# Mutating an antibody Fv against an Oceanospirillales cation transporter

The target was a cation transporter from Oceanospirillales: MNRLEISALEAMTHIDKVTVHSLERMIYQVTLQLDGTTVMLTDAQGKPARFNHTDQIRELLHNARIEKAVMLLPTTFDEMIGRPALTEKTNCEILLGWK

The starting Fv, numbered sequentially along each chain, was: VH: QVQLVQSGAEVKKPGSSVKVSCKASGGSFNYLLISWVRQAPGQGLEYLGWIDTRDGTTKYNEKFKGRVTITADKSTSTAYMELSSLRSEDTAVYYCARSYLLRETGYPLNFYWGQGTMVTVSS VL: DVVMTQSPLSLPVTLGQPASISCRSSQSLLHSNGDNLLYWFQQRPGQSPRRLIYKGSNRDSGVPDRFSGSGSGTDFTLKISRVEAEDVGVYYCMQFLNYTFTFGQGTKLEIK

All structures and effects on binding were computed rather than measured, and may be mistaken.

1. Mutating light Tyr54 to Ile gave a better predicted binder, which became the running best. This framework position lay against target Asp35 with either side chain. Next door, light Lys55 lost a hydrogen bond to the backbone of target Asp35 and settled against target Thr37, while heavy Tyr31 gained contact with target Glu10. Removing the bulky ring may have let the surfaces seat more comfortably.

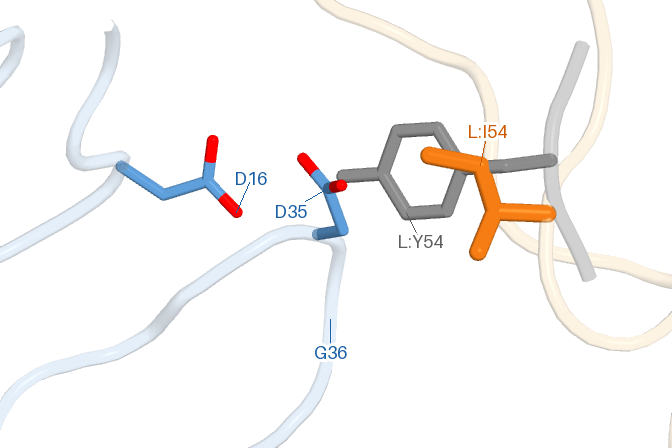
Light Tyr54 (gray) to Ile (orange), with target Asp16, Asp35 and Gly36 in blue. Throughout, dashed lines are the polar contacts of just the one model drawn; some don't hold up in repeat predictions, and the text doesn't count them.

2. Heavy Thr105 to Arg made a far poorer predicted binder and was dropped. The threonine, in CDR-H3, had only grazed target Asn2. The arginine variant could not be placed reliably, so its contacts offered no explanation, although a long, charged side chain may have been hard to accommodate there.

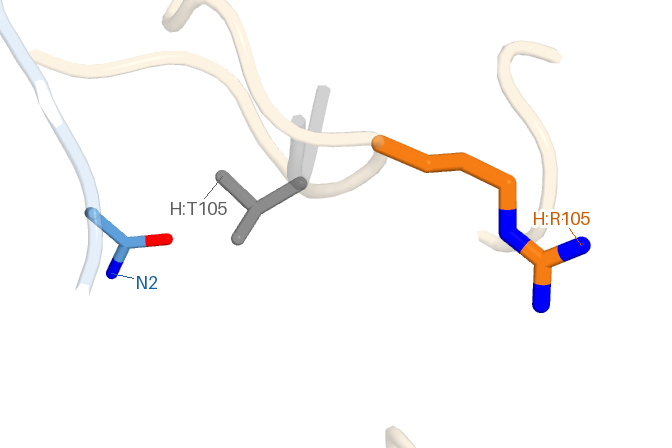
Heavy Thr105 to Arg, shown with target Asn2.

3. With heavy Asn110 to His, predicted binding was about the same, and the running best stood. In CDR-H3, the asparagine had rested on target Met12 and formed hydrogen bonds with the Thr13 side chain and the backbone of Thr13 and His14. Histidine lost the bonds to target Thr13, but kept the Met12 contact and the His14 bond, and also leaned on His14. Its own backbone still bonded to target Asp35. The added packing perhaps offset the lost bonds.

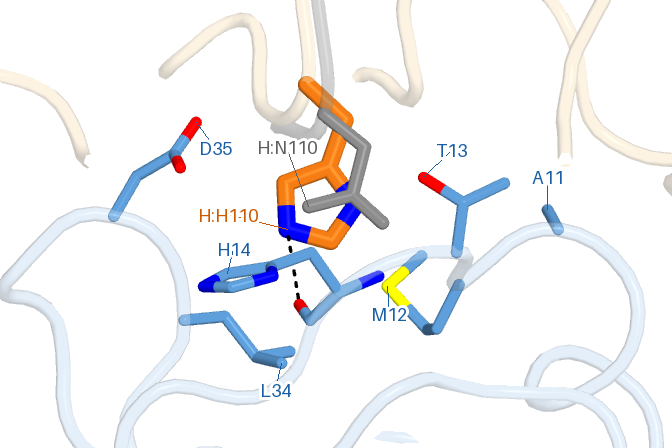
Heavy Asn110 to His, among target Met12, Thr13, His14 and Asp35.

4. Changing heavy Tyr31 to Phe produced a poorer predicted binder, so tyrosine stayed. Both rings, in CDR-H1, lay along target Ser7, Ala8 and Glu10, and packing did not explain the difference. The missing hydroxyl may have suited this partly polar helical surface: tyrosine had bonded to target Ser7 in the starting design, though that bond was not evident in this round's running best.

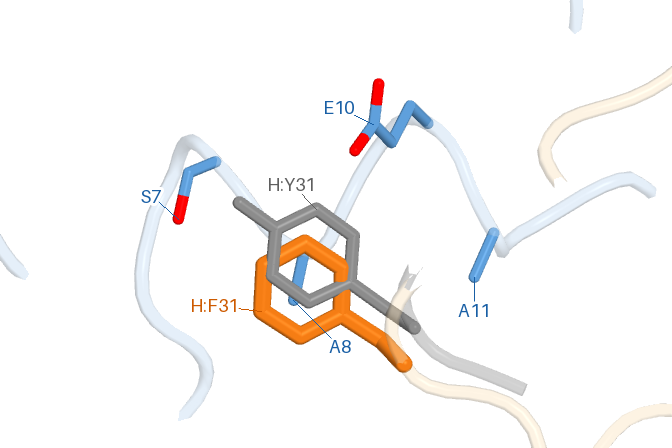
Heavy Tyr31 to Phe, beside target Ser7, Ala8, Glu10 and Ala11.

5. Light Ile54 to Leu left predicted binding essentially unchanged and was not kept. Leucine met target Asp35 as isoleucine had, and a new contact between heavy Asn30 and target Glu10 brought no evident benefit. The position seemed indifferent to where an aliphatic side chain of this size branched.

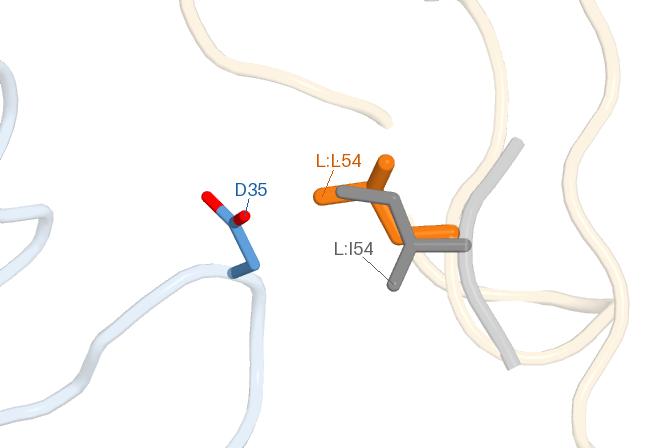
Light Ile54 to Leu, next to target Asp35.

6. Heavy Asn110 to Gln yielded a better predicted binder and was carried forward. Glutamine preserved the contact with target Met12 and the hydrogen bonds to Thr13, His14 and Asp35, while light Ser61 lost a bond to target Glu67. No new contact accounted for the gain. An extra methylene may have allowed the same amide group to reach its partners with better geometry.

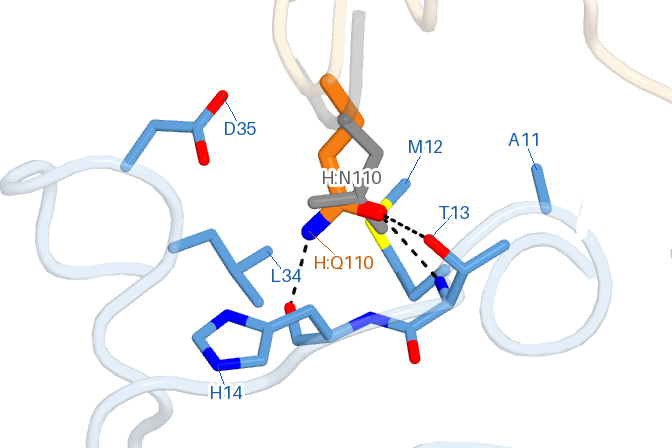
Heavy Asn110 to Gln, with target Met12, Thr13, His14 and Asp35.

7. After heavy Thr57 to Asn, the design was neither a better nor a poorer predicted binder, and threonine was retained. Neither residue made lasting contact with the target from this CDR-H2 position, which probably explained why exchanging small polar side chains mattered so little.

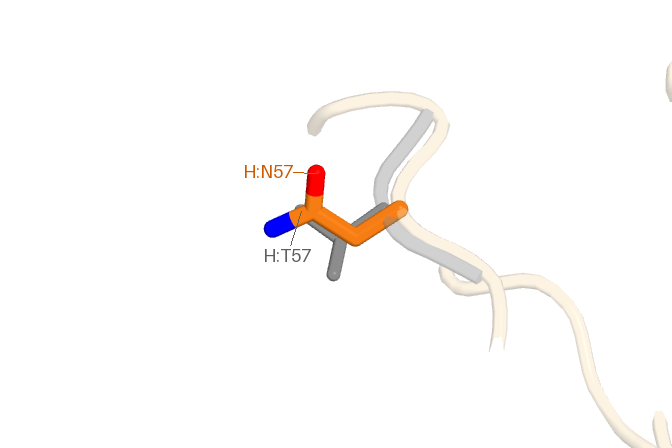
Heavy Thr57 to Asn, with no target residue near enough to be drawn.

8. Mutating heavy Pro108 to Leu gave a better predicted binder, the new running best. The proline in CDR-H3 had made no sustained contact, and leucine only brushed target Asp35, but neighbouring heavy Tyr107 now rested against target Thr37. The benefit was plausibly indirect: proline restricts the backbone, and replacing it may have let the loop adjust to the target.

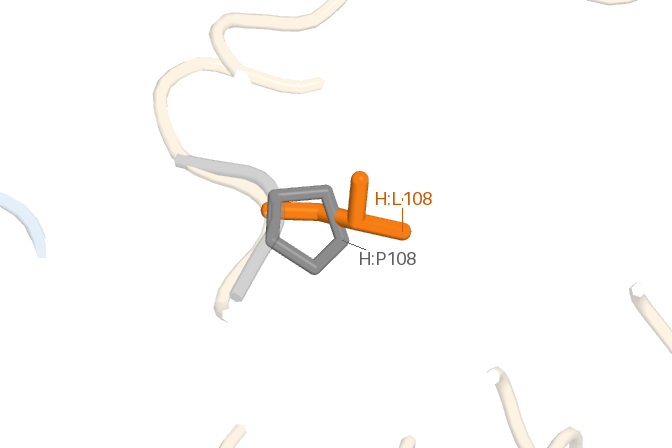
Heavy Pro108 to Leu, with no target residue close enough to appear.

9. Light Ser61 to Leu made no appreciable difference to predicted binding and was set aside. Both side chains touched target His14 from CDR-L2. The larger, hydrophobic residue found no additional partner, suggesting that there was little to gain from more nonpolar surface here.

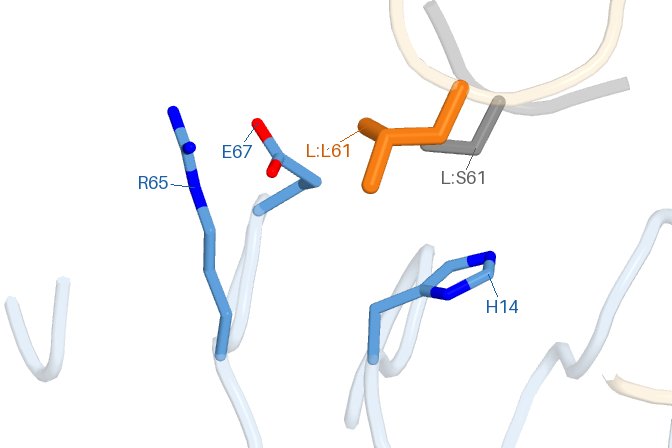
Light Ser61 to Leu, near target His14, Arg65 and Glu67.

10. Heavy Gln110 to Gly resulted in a much poorer predicted binder, and glutamine remained. In the running best, its side chain lay on target Met12 and bonded to Thr13, the His14 backbone and, by now, Asp35. Glycine kept only the bond from its own backbone to target Asp35. Heavy Leu109 also lost contact with target Asp35, and heavy Tyr112 its bond to target Thr13. The glutamine thus appeared to support its neighbours as well as link two target loops.

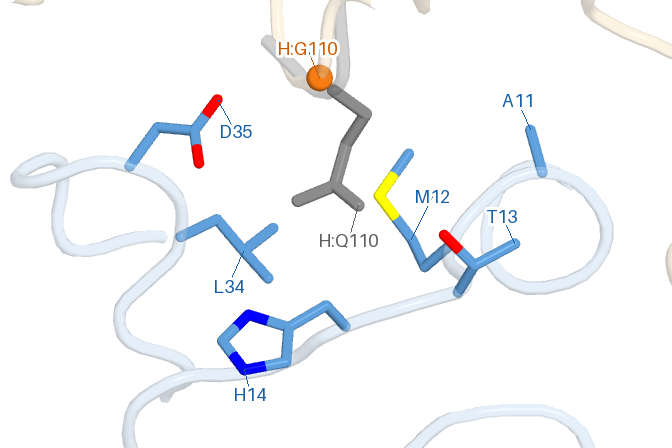
Heavy Gln110 to Gly, amid target Met12, Thr13, His14 and Asp35.

11. Changing light Ser61 to Asn gave a comparable predicted binder, leaving the running best in place. Asparagine kept the contact with target His14 and added a hydrogen bond to it. Such a bond can be worth little when it merely replaces bonds to water, as may have happened here.

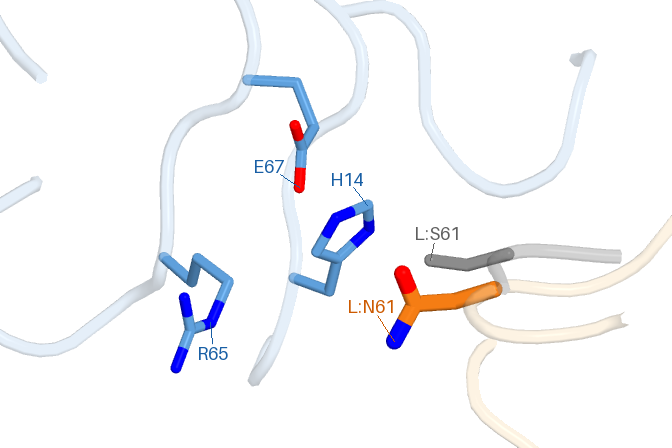
Light Ser61 to Asn, shown with target His14, Arg65 and Glu67.

12. With heavy Leu109 to Asn, the design became a far poorer predicted binder and was discarded. This CDR-H3 leucine had covered target Leu34 and Asp35, whereas asparagine reached only Asp35. Heavy Gln110 lost its side-chain bond to target Asp35, and heavy Leu102 replaced heavy Tyr107 against target Thr37. Since the two side chains are similar in size, the likely cost was the hydrophobic pairing with target Leu34.

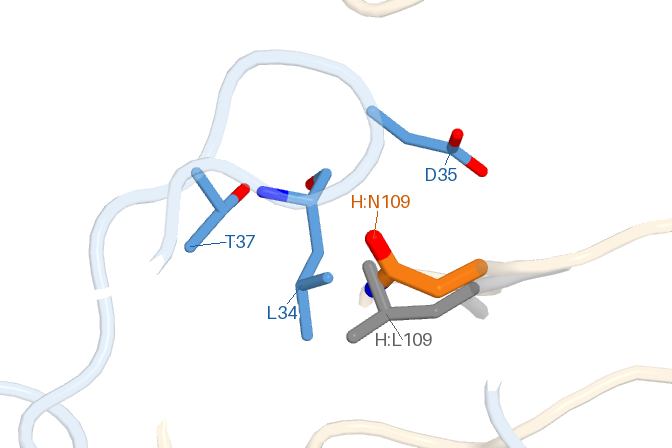
Heavy Leu109 to Asn, beside target Leu34, Asp35 and Thr37.

13. Heavy Gln110 to Thr was a much poorer predicted binder and went no further. Of this position's contacts, only the backbone bond to target Asp35 survived, and heavy Asn30 also lost a hydrogen bond to target Glu10. Polarity alone seemed insufficient, as the short, branched threonine probably could not reach target Met12, Thr13 and His14.

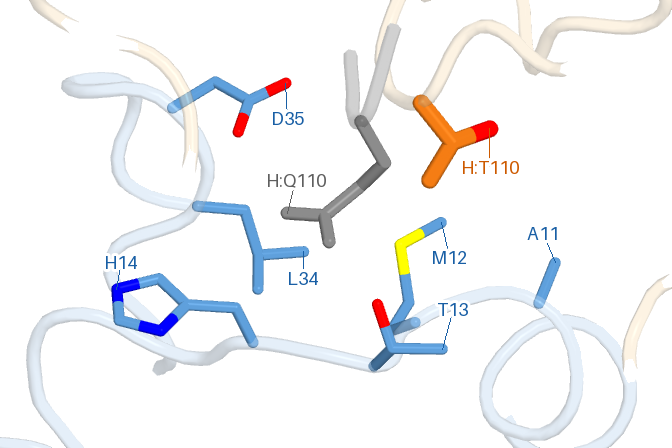
Heavy Gln110 to Thr, with target Met12, Thr13, His14 and Asp35.

14. Mutating heavy Gln110 to Ile produced a far poorer predicted binder, so glutamine stayed. Isoleucine retained the packing against target Met12 and the backbone bond to Asp35, but its side chain could form no hydrogen bonds. Bonds from heavy Asn30 to target Glu10 and from heavy Arg98 to the target Ala11 backbone also disappeared. Hydrophobic contact apparently could not replace the amide's pairing with the target loop.

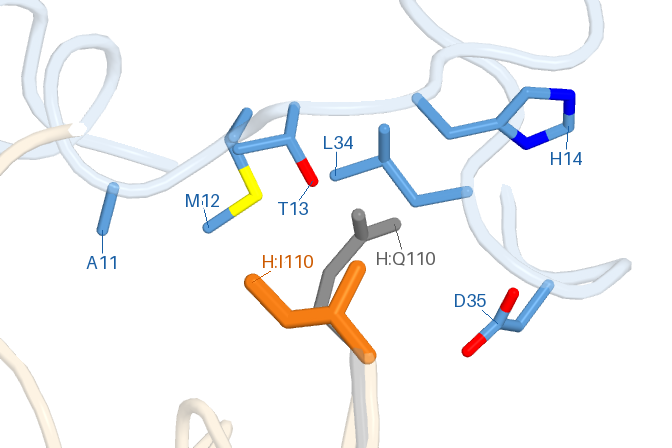
Heavy Gln110 to Ile, among target Ala11, Met12, Thr13, His14 and Asp35.

15. Heavy Leu32 to Phe led to a much poorer predicted binder and was not adopted. Leucine, in CDR-H1, had scarcely reached target Ala11. Phenylalanine sat against it, but heavy Asn30 and Tyr31 both lost their hold on target Glu10. The larger ring may have gained its own contact by displacing the loop from the target helix.

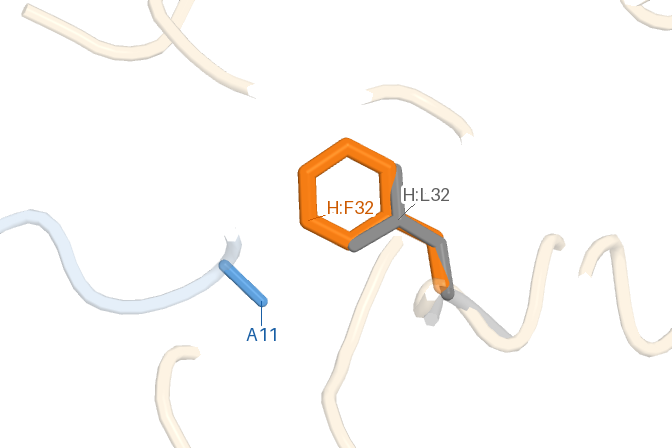
Heavy Leu32 to Phe, next to target Ala11.

16. After heavy Tyr112 to Ser, predicted binding stayed about level, and the running best was unchanged. Tyrosine, at the end of CDR-H3, had formed a hydrogen bond with target Thr13, while serine made no persistent contact. Both the ring and its bond therefore seemed dispensable.

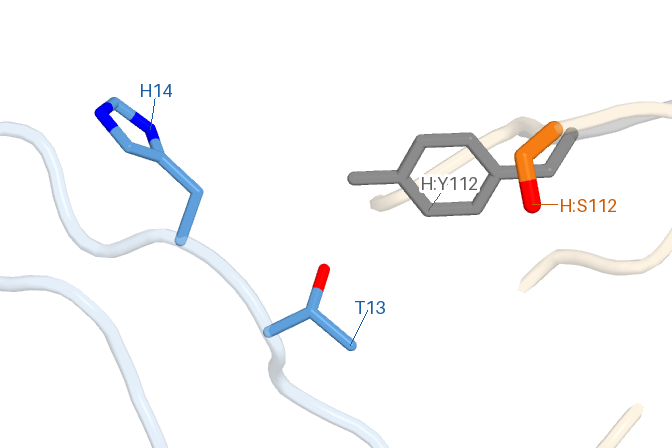
Heavy Tyr112 to Ser, near target Thr13 and His14.

17. Changing heavy Gln110 to Arg made a far poorer predicted binder, which was dropped. Arginine still bonded to the target His14 backbone and formed a salt bridge with Asp35, but left Met12 and Thr13. Heavy Val2, Asn30 and Arg98 lost their respective contacts with target Thr13, Glu10 and Ala11, while heavy Glu104 and Thr105 gained ones with target Arg3 and Asn2. The long side chain may have shifted the interface, at a cost the salt bridge could not repay.

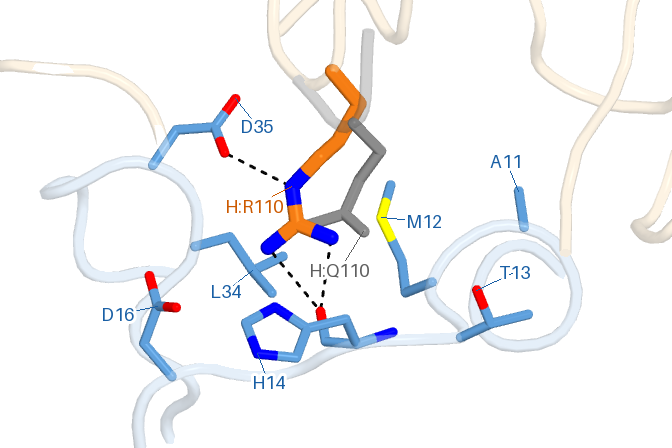
Heavy Gln110 to Arg, amid target Met12, Thr13, His14, Asp16 and Asp35.

18. Light Ser61 to Trp gave a roughly equivalent predicted binder, and serine was kept. Tryptophan touched target His14 as serine had, and extended over Arg65 and Glu67. Covering these flexible, charged side chains presumably offered little hydrophobic reward.

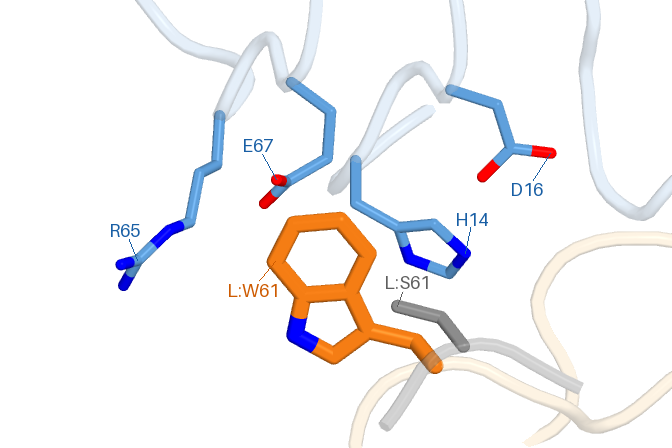
Light Ser61 to Trp, with target His14, Asp16, Arg65 and Glu67.

The best design overall came from round 8 and combined light Tyr54 to Ile, heavy Asn110 to Gln and heavy Pro108 to Leu. It was a far better predicted binder than the start, with a confidently modelled interface.

Its sequence was: VH: QVQLVQSGAEVKKPGSSVKVSCKASGGSFNYLLISWVRQAPGQGLEYLGWIDTRDGTTKYNEKFKGRVTITADKSTSTAYMELSSLRSEDTAVYYCARSYLLRETGYLLQFYWGQGTMVTVSS VL: DVVMTQSPLSLPVTLGQPASISCRSSQSLLHSNGDNLLYWFQQRPGQSPRRLIIKGSNRDSGVPDRFSGSGSGTDFTLKISRVEAEDVGVYYCMQFLNYTFTFGQGTKLEIK

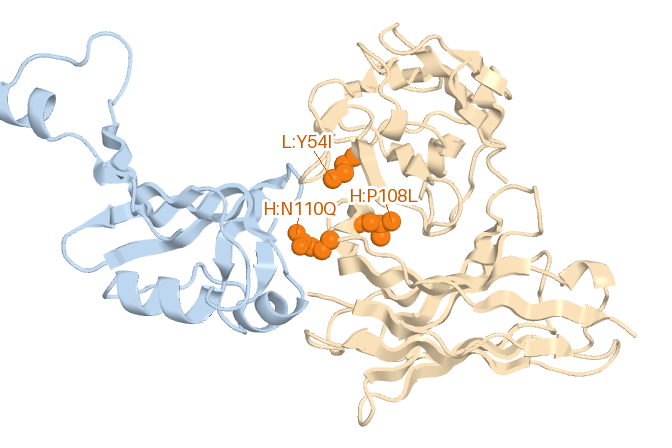
The final complex, with the target pale blue, the binder pale orange and the side chains that differ from the start as orange spheres.

Against this target, the predictions favored a CDR-H3 fitted to the Met12 to His14 stretch and to Leu34 and Asp35. Heavy 110 did best with glutamine. Like asparagine and histidine, it both touched target Met12 and bonded to the His14 backbone, whereas glycine, threonine, isoleucine and arginine each missed at least one of those contacts and fared far worse. Heavy 109 favored hydrophobic leucine against target Leu34, and heavy 108 leucine over proline. Beside target Asp35, light 54 favored a medium aliphatic residue over tyrosine. Along the target helix, heavy 31 did better with tyrosine, and heavy 32 with leucine, than either did with phenylalanine.

Other modelled contacts went untested, including heavy Tyr100 against target Leu4, Ala8 and Met12, and the salt bridge from light Arg51 to target Asp35. The mutations tried at light 61, heavy 57 and heavy 112 mattered little, even where contacts were added or removed. The predictions argued against arginine at heavy 105, a polar replacement at heavy 109, and larger side chains that won a local contact at the expense of those around them.